Biochemist: The target is the DUF4351 domain-containing protein from Cyanophyceae, and the binder is an antibody Fv, each chain numbered straight through from its first residue.
Target sequence: MKESVIYQEIKEEGRQEGEANLVLRQLNRRIGEISAELSANIQSLSLENLENLGEALLDFQSVEDLEQWLENERF
Starting binder, heavy and light chains: VH: EVQLVESGGGLVQPGGSLRLSCAASGFTITDGLIHWVRQAPGKGLEWVGWIDAEKDKTDYADSVKGRFTISADTSKNTAYLQMNSLRAEDTAVYYCARGNRRPDYWGQGTLVTVSS VL: DIQMTQSPSSLSASVGDRVTITCRASQDISSLLAWYQQKPGKAPKLLIYSASRLESGVPSRFSGSGSGTDFTLTISSLQPEDFATYYCQQTLSWPPTFGQGTKVEIK

Predicted structure:
Amino acid sequence: MKESVIYQEIKEEGRQEGEANLVLRQLNRRIGEISAELSANIQSLSLENLENLGEALLDFQSVEDLEQWLENERF
Amino acid sequence: EVQLVESGGGLVQPGGSLRLSCAASGFTITDGLIHWVRQAPGKGLEWVGWIDAEKDKTDYADSVKGRFTISADTSKNTAYLQMNSLRAEDTAVYYCARGNRRPDYWGQGTLVTVSS
Amino acid sequence: DIQMTQSPSSLSASVGDRVTITCRASQDISSLLAWYQQKPGKAPKLLIYSASRLESGVPSRFSGSGSGTDFTLTISSLQPEDFATYYCQQTLSWPPTFGQGTKVEIK
């Protein structure tokens, strides 16, 4: 998964977009489909917050875990 | 035990300046955001701004942007709200609060009165 | 900004009454909503987060429900210490806006 071409883009916007897309795919596989509003919020996260979410989602069991994580995260 | 203690409130004339302090104990101010929230007499809660002392980032409500500055001194575990060009509508109790998207602990507040 | 509208702005109730306060968001905020209690001269106190989760130490007579745009705080049997002003806050998007408050008064 770390070999993704998205991670290797040199443009910061492309890298953030690529990491957001990867995190969203991993969330879908881990906890299922999430709402469009939650997806949009995740797509707007900073690169650092996306990387933190990528690590945290390994322990998620439900969409409520994502919601609680977002509520406890920085903006 | 977590504590947040605001200080520095008082009476100030329109156009004046005031600096509020938010001294934290029981946690480190780099652990999350420090928010400033105000409440005009008899009114509801209004978000003012926040600081991320770890990343040295801030943001502000439109009503105070350009006039107020939030800063932190991590060696004193203290956040500050510098208020310039004060107006009558800035009269409020000013709270600091810790948390990230959701404030989970609030200080006691300090009153700022802007009046001729 | 996401506007949060509470209803009613005030209400009068007796000890033992069931009290319901509503909060409406101007757009879908999923379940990212908190409720606070504020007594006169005191700072707000967190009651409920994530729309329905009770903060530690908060009595079980408090409950929250809702998702999307419409949210409810319920006090199942009002106690003397519950006369206060209640605020909702959305936590999905910057800035984390508050409702205008609902004052619960003794009848």
């Amino acid at each position: 998964m770390k070999e993704s071409v998205i991670y290797q883009e040199i443009k910061e916007e492309g890298r953030q977009e690529g990491e957001a897309n990867l995190v969203l795919r991993q969330l879908n596989r881990r906890i299922g489909e999430i709402s469009a509003e939650l997806s949009a919020n995740i797509q707007s996260l900073s690169l650092e917050n996306l990387e933190n979410l990528g690590e945290a989602l390994l322990d998620f069991q439900s969409v409520e875990d994502l919601e609680q994580w977002l509520e406890n995260e920085r903006f | 035990e977590v504590q947040l203690v605001e200080s520095g409130g008082g009476l100030v004339q329109p156009g004046g300046s005031l600096r509020l302090s938010c001294a934290a104990s029981g946690f480190t101010i780099t652990d999350g955001l420090i928010h400033w929230v105000r409440q005009a007499p008899g009114k509801g809660l209004e978000w003012v701004g926040w600081i991320d002392a770890e990343k040295d980032k801030t943001d502000y409500a439109d009503s105070v942007k350009g006039r107020f500055t939030i800063s932190a001194d991590t060696s004193k575990n203290t956040a500050y709200l510098q208020m310039n060009s004060l107006r009558a509508e800035d009269t409020a109790v000013y709270y600091c609060a810790r948390g990230n998207r959701r404030p989970d602990y609030w200080g006691q507040g300090t009153l700022v009165t802007v009046s001729s | 900004d996401i506007q949060m509208t509470q209803s009613p702005s005030s209400l009068s109730a007796s000890v033992g009454d069931r009290v319901t306060i509503t909060c409406r968001a101007s757009q879908d905020i999923s379940s990212l909503l908190a409720w606070y209690q504020q007594k006169p001269g005191k700072a707000p106190k967190l009651l409920i987060y994530s729309a329905s989760r009770l903060e530690s130490g908060v009595p079980s007579r408090f409950s929250g429900s809702g998702s999307g745009t419409d949210f409810t705080l319920t006090i199942s049997s009002l106690q003397p210490e519950d006369f206060a002003t209640y605020y909702c806050q959305q936590t999905l998007s910057w800035p984390p806006t508050f409702g205008q408050g609902t004052k619960v008064e003794i009848k």
Structures and binding effects alike come from a prediction model, not from any laboratory test. Round one is a swap of R to Y at position 102 of the heavy chain, in CDR-H3. That arginine packs against the target's E71, forms a salt bridge with it, and hydrogen-bonds to the target's N72. Does the swap reduce the binder's predicted affinity for the target?

Structural biologist: Yes, predicted affinity drops a long way, so the starting design remains the best design so far. The model settles on no reliable placement for Y102, so there are no new contacts to read. The likely reason is charge: tyrosine is neutral and cannot replace arginine's salt bridge to an acid.

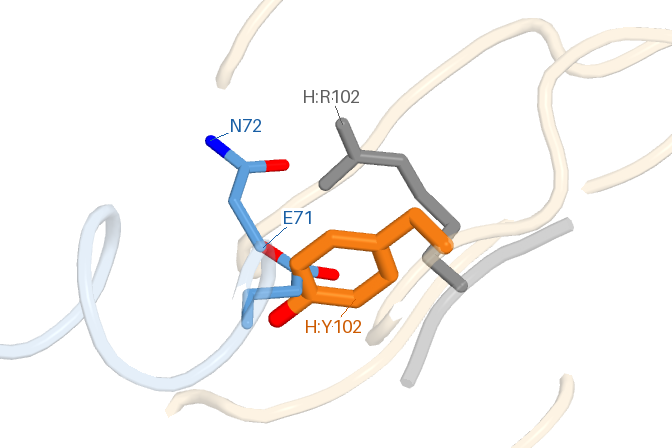
Heavy-chain R to Y at position 102, old side chain gray and new one orange, laid onto the earlier design's pose beside the target's E71 and N72 in blue. Only one of the repeated predictions is pictured each time, with dashes for its possible hydrogen bonds; the text follows the consensus of the predictions, so the two can differ.

Biochemist: Next door, heavy-chain R101 hydrogen-bonds through its side chain to the target's N41 and to the backbone of L70. It packs on the target's L70, E71 and F75, and its backbone pairs with that of E73. Up, down, or flat: predicted binding after R to L at position 101?

Structural biologist: Down, and by a large margin, so the swap is dropped. Again the model offers no trustworthy pose. Leucine can pack, but it has neither charge nor a polar group to replace arginine's side-chain hydrogen bonds, which probably accounts for much of the loss.

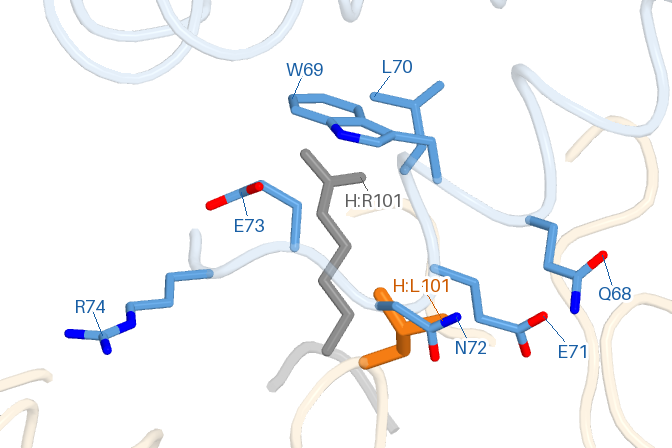
Heavy-chain R to L at position 101, laid onto the earlier design's pose, with the target's Q68, W69, L70, E71, N72, E73 and R74.

Biochemist: Now the light chain. R53, in CDR-L2, packs on the target's Q68. Would you be able to tell me whether R to N at position 53 damages the predicted interface?

Structural biologist: No, predicted binding likely holds about level, and the best design so far keeps its arginine. N53 only grazes Q68. Elsewhere, light-chain L32 no longer packs on the target's L70, and heavy-chain K55 no longer crowds the like-charged R74. In this design R53 has only a packing contact, so there may be little to lose.

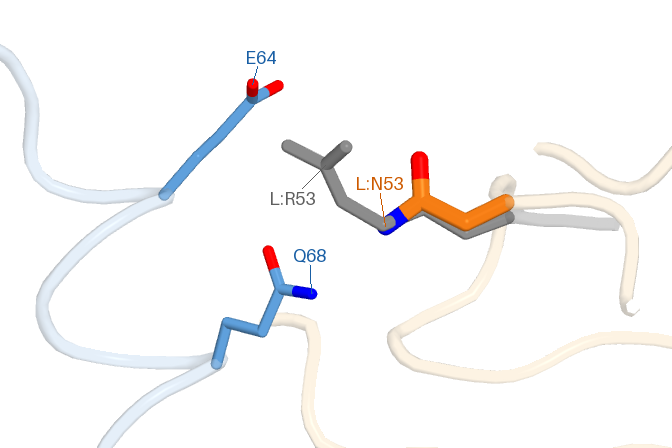
Light-chain R to N at position 53, with the target's E64 and Q68.

Biochemist: The next round makes two swaps in CDR-H3: R to G at position 101 and R to Y at position 102. The old pair holds the target's N41, L70, E71, N72, E73 and F75 through the contacts already described. I'm curious whether the double swap leaves the target bound more firmly, in prediction, than the best design so far does.

Structural biologist: No, less firmly, so neither swap is kept. Neither new residue gets a dependable placement. Two positive charges leave a patch containing the target's E71 and E73, which plausibly weakens attraction, though this round cannot divide the loss between them.

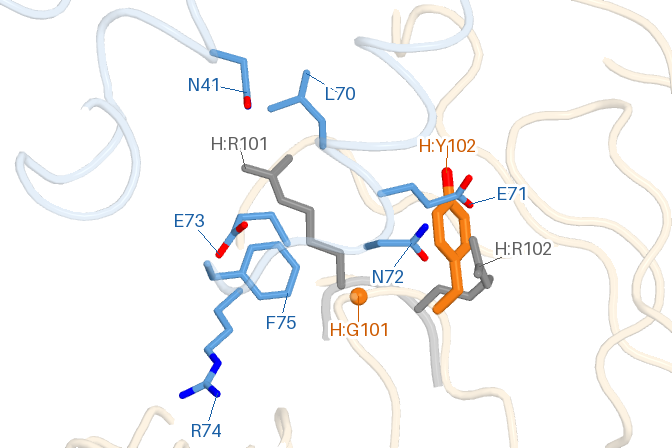
Heavy-chain R to G at position 101 and R to Y at position 102, laid onto the earlier design's pose, with the target's N41, L70, E71, N72, E73, R74 and F75.

Biochemist: Another pair: K to R at heavy-chain position 55, in CDR-H2, and S to G at light-chain position 50, in CDR-L2. K55 forms a salt bridge with the target's E48 but sits near its like-charged R74. S50 hydrogen-bonds to the target's E71 through both backbone and side chain. Is this a predicted gain-of-affinity combination?

Structural biologist: Yes, predicted affinity improves, and both swaps carry forward. R55 keeps the salt bridge, packs on E48 and adds a hydrogen bond to the target's N49, though R74 is still close. G50 keeps only the backbone hydrogen bond. Arginine's extra hydrogen-bonding capacity may help, but the two swaps came together, so neither can claim the gain.

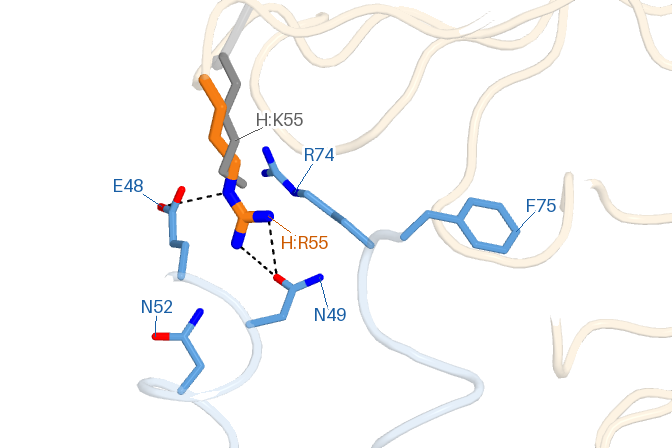
Heavy-chain K to R at position 55, with the target's E48, N49, N52, R74 and F75.

Biochemist: Light-chain L92, in CDR-L3, packs on the target's N41 and hydrogen-bonds to it through its backbone. Does L to E at position 92 reduce the predicted affinity?

Structural biologist: Yes, severely, and L92 stays. The model finds no convincing pose for E92. The target's E37 is close by, so a new negative charge probably meets repulsion there.

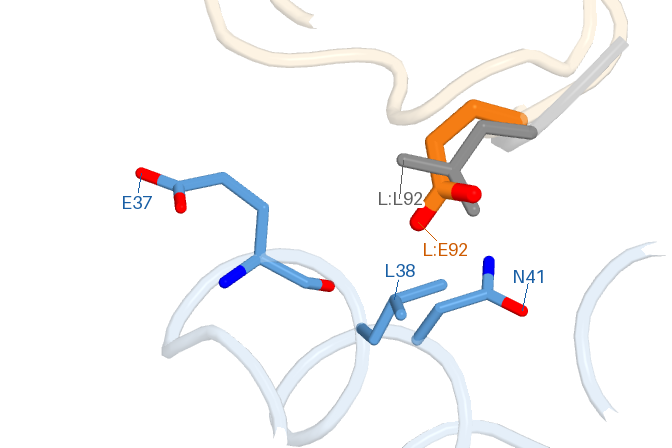
Light-chain L to E at position 92, laid onto the earlier design's pose, with the target's E37, L38 and N41.

Biochemist: Back to light-chain R53, which in the best design so far makes a salt bridge with the target's E64 as well as packing on Q68. Up, down, or flat: predicted binding after R to S at position 53?

Structural biologist: Down, so R53 stays. S53 has no lasting contact with the target. Light-chain T91 gains contacts with the target's E71, but heavy-chain R55 stops packing on E48. Serine is short and neutral, so losing the salt bridge is a reasonable explanation. The asparagine swap was tried before that bridge appeared.

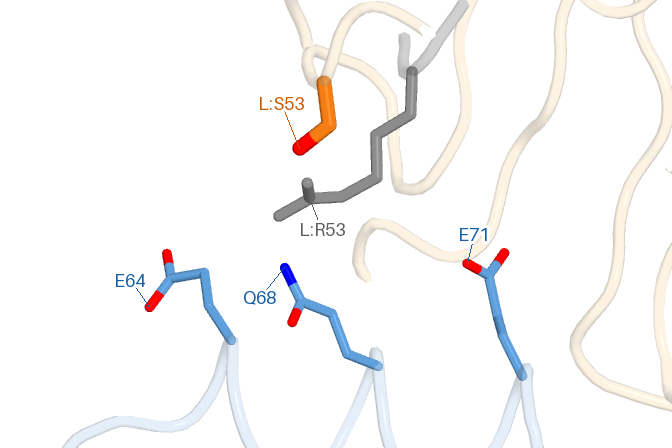
Light-chain R to S at position 53, with the target's E64, Q68 and E71.

Biochemist: Heavy-chain R102 now hydrogen-bonds to the backbone of the target's E71, besides its salt bridge there and its hydrogen bond to N72. Would you be able to tell me whether R to K at position 102 damages the predicted interface?

Structural biologist: No, predicted binding likely holds roughly steady, and without a gain the best design so far keeps R102. K102 retains the hydrogen bond to N72 but shows no direct contact with E71, while heavy-chain R101 adds packing on the target's E73. Lysine still brings a positive charge to an acidic area, which may be why it is tolerated where tyrosine is not.

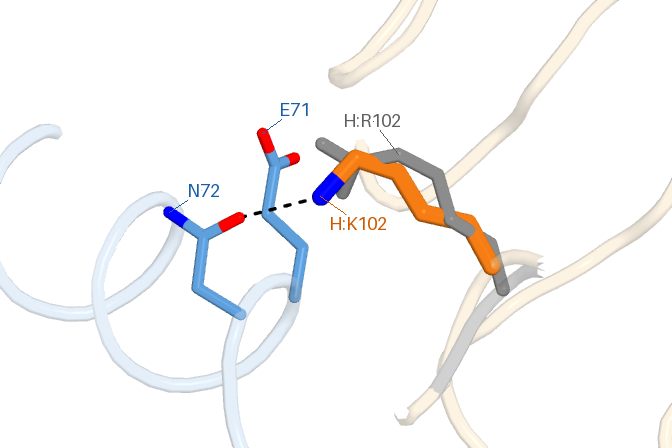
Heavy-chain R to K at position 102, with the target's E71 and N72.

Biochemist: Light-chain D28, in CDR-L1, packs on the target's E37. I'm curious whether D to A at position 28 leaves the target bound more firmly, in prediction, than the best design so far does.

Structural biologist: Yes, more firmly, and A28 carries forward. It still packs on E37, and now light-chain L92 packs there too, while S30 adds a backbone hydrogen bond to it. Heavy-chain R55 also packs on the target's R74. Removing an acid that faces another acid probably relieves repulsion.

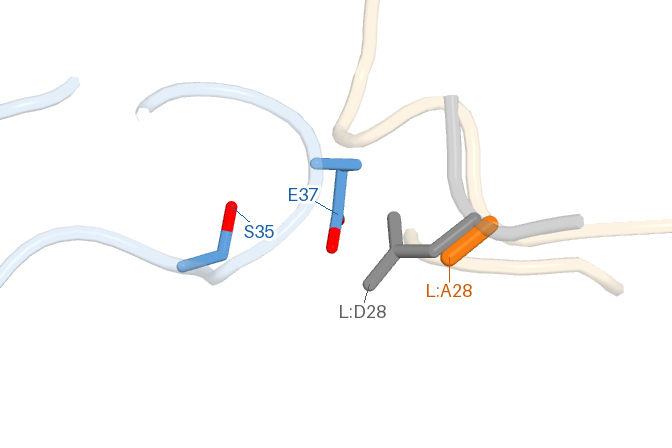
Light-chain D to A at position 28, with the target's S35 and E37.

Biochemist: Heavy-chain R101 still has its hydrogen bonds to the target's N41 and L70, its packing on L70, E71 and F75, and its backbone pairing with E73. Is R to A at position 101 a predicted gain-of-affinity swap?

Structural biologist: No, it reduces predicted affinity, and R101 stays. A101 packs on E71 and F75 and pairs with the backbone of E71 instead of E73. The side-chain hydrogen bonds vanish, as do heavy-chain L33's packing on R74 and some of R55's contacts. Alanine is too small and nonpolar to do arginine's work.

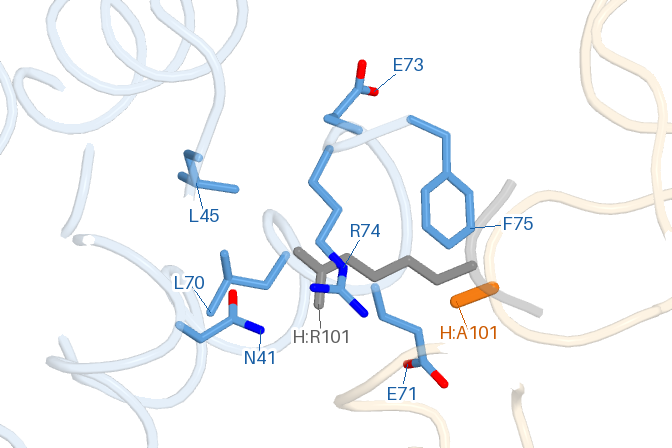
Heavy-chain R to A at position 101, with the target's N41, L45, L70, E71, E73, R74 and F75.

Biochemist: Two more together: D to E at heavy-chain position 52, in CDR-H2, and L to E at light-chain position 32, in CDR-L1. D52 packs on the target's R74 and forms a salt bridge with it; L32 packs on the target's E67 and E71. Does the pair reduce predicted affinity?

Structural biologist: Yes, heavily, and both swaps are dropped. Neither glutamate is placed with any certainty. E52 keeps its negative charge, whereas E32 puts a new one beside two acids, so repulsion there is a plausible cause. The round does not separate the two.

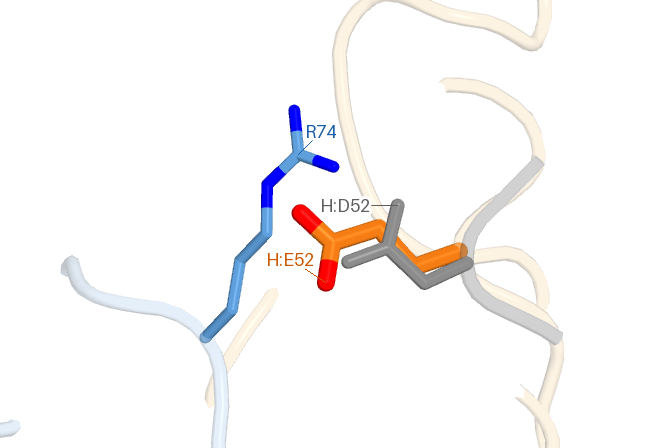
Heavy-chain D to E at position 52, laid onto the earlier design's pose, with the target's R74.

Biochemist: Next, R to N at heavy-chain position 101 comes with G to A at light-chain position 50. R101 has the same contacts as before, and G50 has its backbone hydrogen bond to the target's E71. Up, down, or flat: predicted binding after both?

Structural biologist: Down, by a wide margin, so both are left out. The model gives no firm position for either new residue. Asparagine is polar but shorter and uncharged, so it probably cannot cover arginine's contacts. What A50 contributes remains unknown.

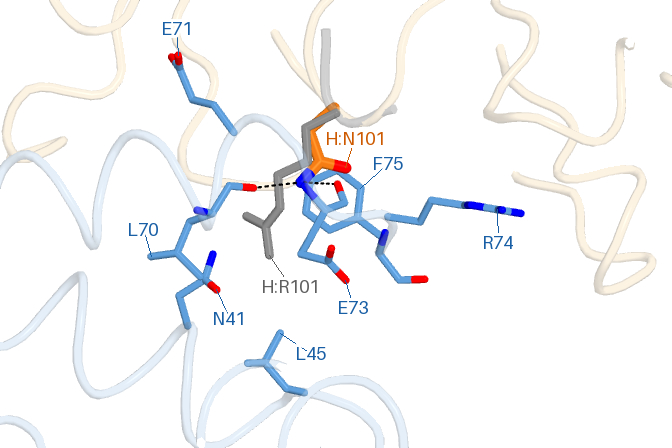
Heavy-chain R to N at position 101, with the target's N41, L45, L70, E71, E73, R74 and F75.

Biochemist: Light-chain Y49 is a framework residue that only skims the target's E71. Would you be able to tell me whether Y to Q at position 49 damages the predicted interface?

Structural biologist: No, it likely benefits predicted binding, and Q49 carries forward. Q49 itself touches E71 no more than tyrosine did. The visible change is next to it in space: light-chain R53 now forms a salt bridge with E71. That may underlie the gain, though position 49's own contacts do not explain it.

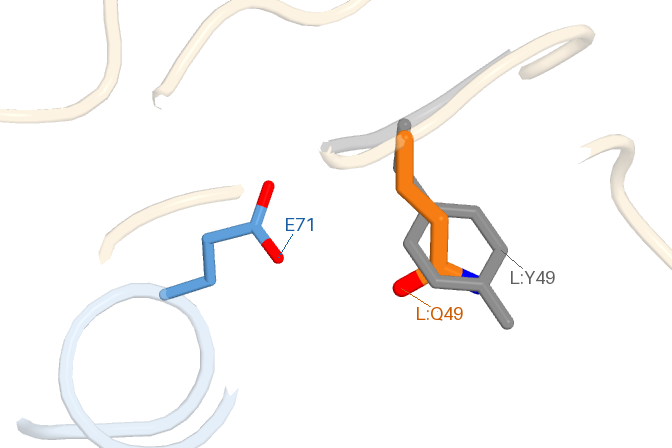
Light-chain Y to Q at position 49, with the target's E71.

Biochemist: So light-chain R53 now bridges both E64 and E71 of the target and packs on Q68. I'm curious whether R to E at position 53 leaves the target bound more firmly, in prediction, than the best design so far does.

Structural biologist: No, less firmly, and R53 stays. E53 has only a glancing contact with Q68, although light-chain T91 now packs on E71. Reversing the charge beside two acids likely turns attraction into repulsion.

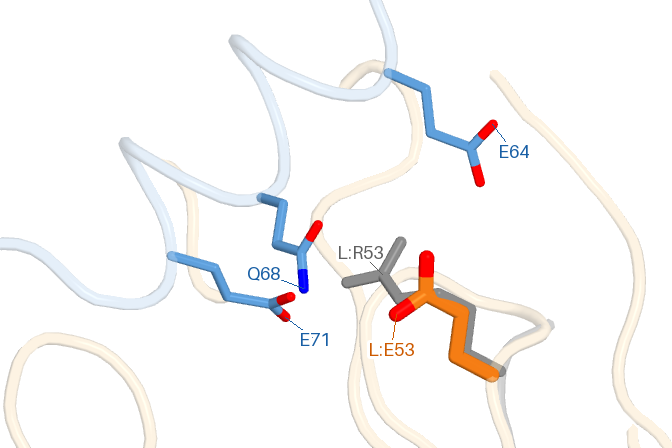
Light-chain R to E at position 53, with the target's E64, Q68 and E71.

Biochemist: L to E at light-chain position 92 returns, now in the improved design, where L92 packs on the target's E37 and N41 and keeps its backbone hydrogen bond to N41. Is it a predicted gain-of-affinity swap here?

Structural biologist: No, it sharply reduces predicted affinity, and leucine stays. As before, E92 has no believable pose. With E37 now in direct contact with this position, an added acid is probably just as unwelcome.

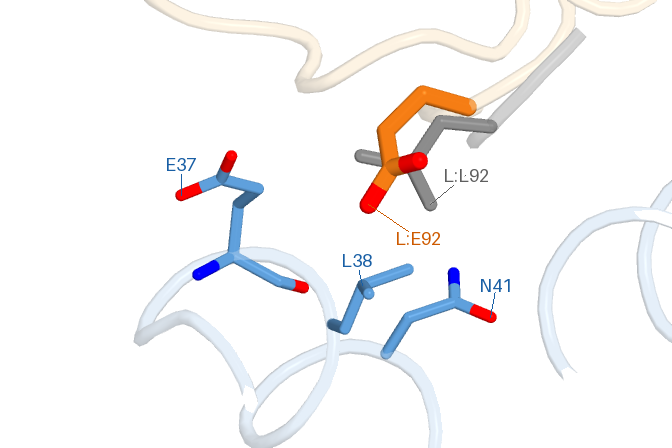
Light-chain L to E at position 92, laid onto the earlier design's pose, with the target's E37, L38 and N41.

Biochemist: Light-chain W94, in CDR-L3, packs on the target's F75. Does W to S at position 94 reduce the predicted affinity?

Structural biologist: No, predicted affinity seems to increase, and S94 carries forward. The smaller serine still packs on F75. On the heavy chain, R101 gains a side-chain hydrogen bond to the backbone of the target's R74, and R102 gains a backbone pairing with E71. Those additions may contribute, but the contacts at position 94 do not account for the improvement.

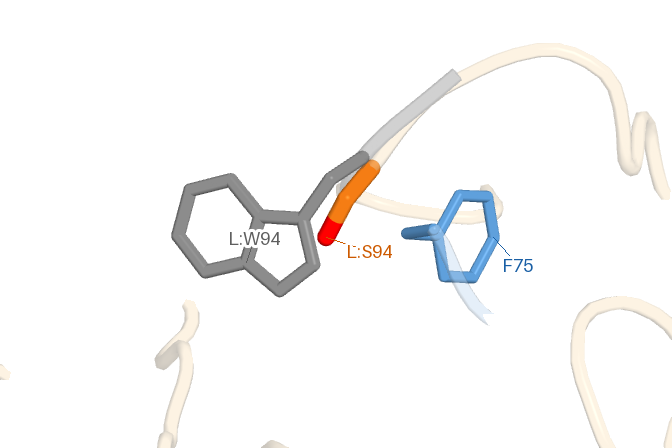
Light-chain W to S at position 94, with the target's F75.

Biochemist: Heavy-chain R102 now has that backbone pairing with the target's E71, along with its salt bridge there and its hydrogen bond to N72. Up, down, or flat: predicted binding after R to W at position 102?

Structural biologist: Down, and steeply, so R102 stays. W102 packs on E71 but loses the salt bridge and the hydrogen bond to N72. Heavy-chain R101 also loses its backbone pairing with E73 and its hydrogen bond to R74. Like tyrosine, tryptophan is aromatic and uncharged, a poor substitute for a positive charge beside an acid.

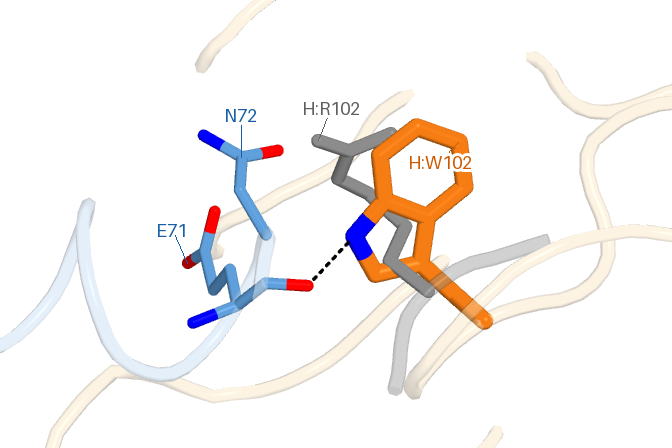
Heavy-chain R to W at position 102, with the target's E71 and N72.

Biochemist: Which design comes out on top overall?

Structural biologist: The one that takes in the W to S swap. It differs from the start by R55 on the heavy chain and A28, Q49, G50 and S94 on the light chain, and its predicted binding is far better than the starting design's.
Best design, heavy and light chains: VH: EVQLVESGGGLVQPGGSLRLSCAASGFTITDGLIHWVRQAPGKGLEWVGWIDAERDKTDYADSVKGRFTISADTSKNTAYLQMNSLRAEDTAVYYCARGNRRPDYWGQGTLVTVSS VL: DIQMTQSPSSLSASVGDRVTITCRASQAISSLLAWYQQKPGKAPKLLIQGASRLESGVPSRFSGSGSGTDFTLTISSLQPEDFATYYCQQTLSSPPTFGQGTKVEIK

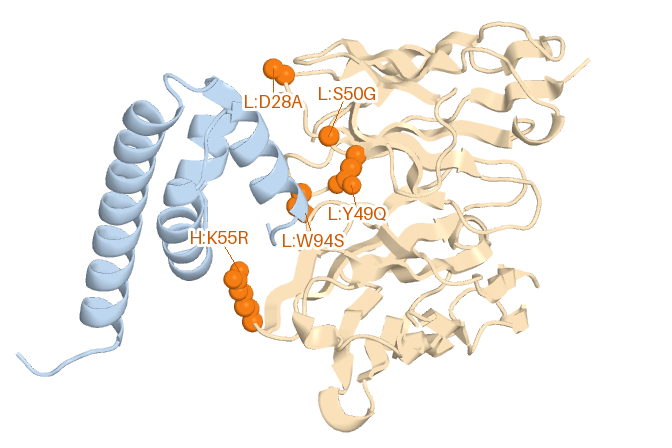
The whole final complex, target pale blue and binder pale orange, with the side chains that differ from the start as orange spheres.

Biochemist: What, then, does this target want from a binder?

Structural biologist: The predictions favor positive charge facing the target's acids. Heavy-chain position 102 wants arginine, with lysine a near equal; the aromatic swaps there do badly. Position 101 wants arginine itself: leucine and alanine each lose ground alone, and glycine and asparagine fare poorly in combinations. Light-chain position 53 favors arginine once it bridges E64 or E71, while asparagine costs little before that.

Biochemist: And where is negative charge welcome?

Structural biologist: Near the target's R74, where heavy-chain D52 and E54 form salt bridges, although neither was tested alone. Near E37 it is best avoided: light-chain position 92 wants leucine, not glutamate, and position 28 does better with alanine than aspartate. Glutamate at light-chain position 32 is suspect too, but it was only tried alongside another swap.

Biochemist: What about the other positions that changed?

Structural biologist: Beside the target's F75, a small serine at light-chain position 94 is preferred to tryptophan, and glutamine at position 49 to tyrosine, both for reasons the local contacts leave unclear. Heavy-chain R55 and light-chain G50 are favored as a pair, with their separate shares unknown.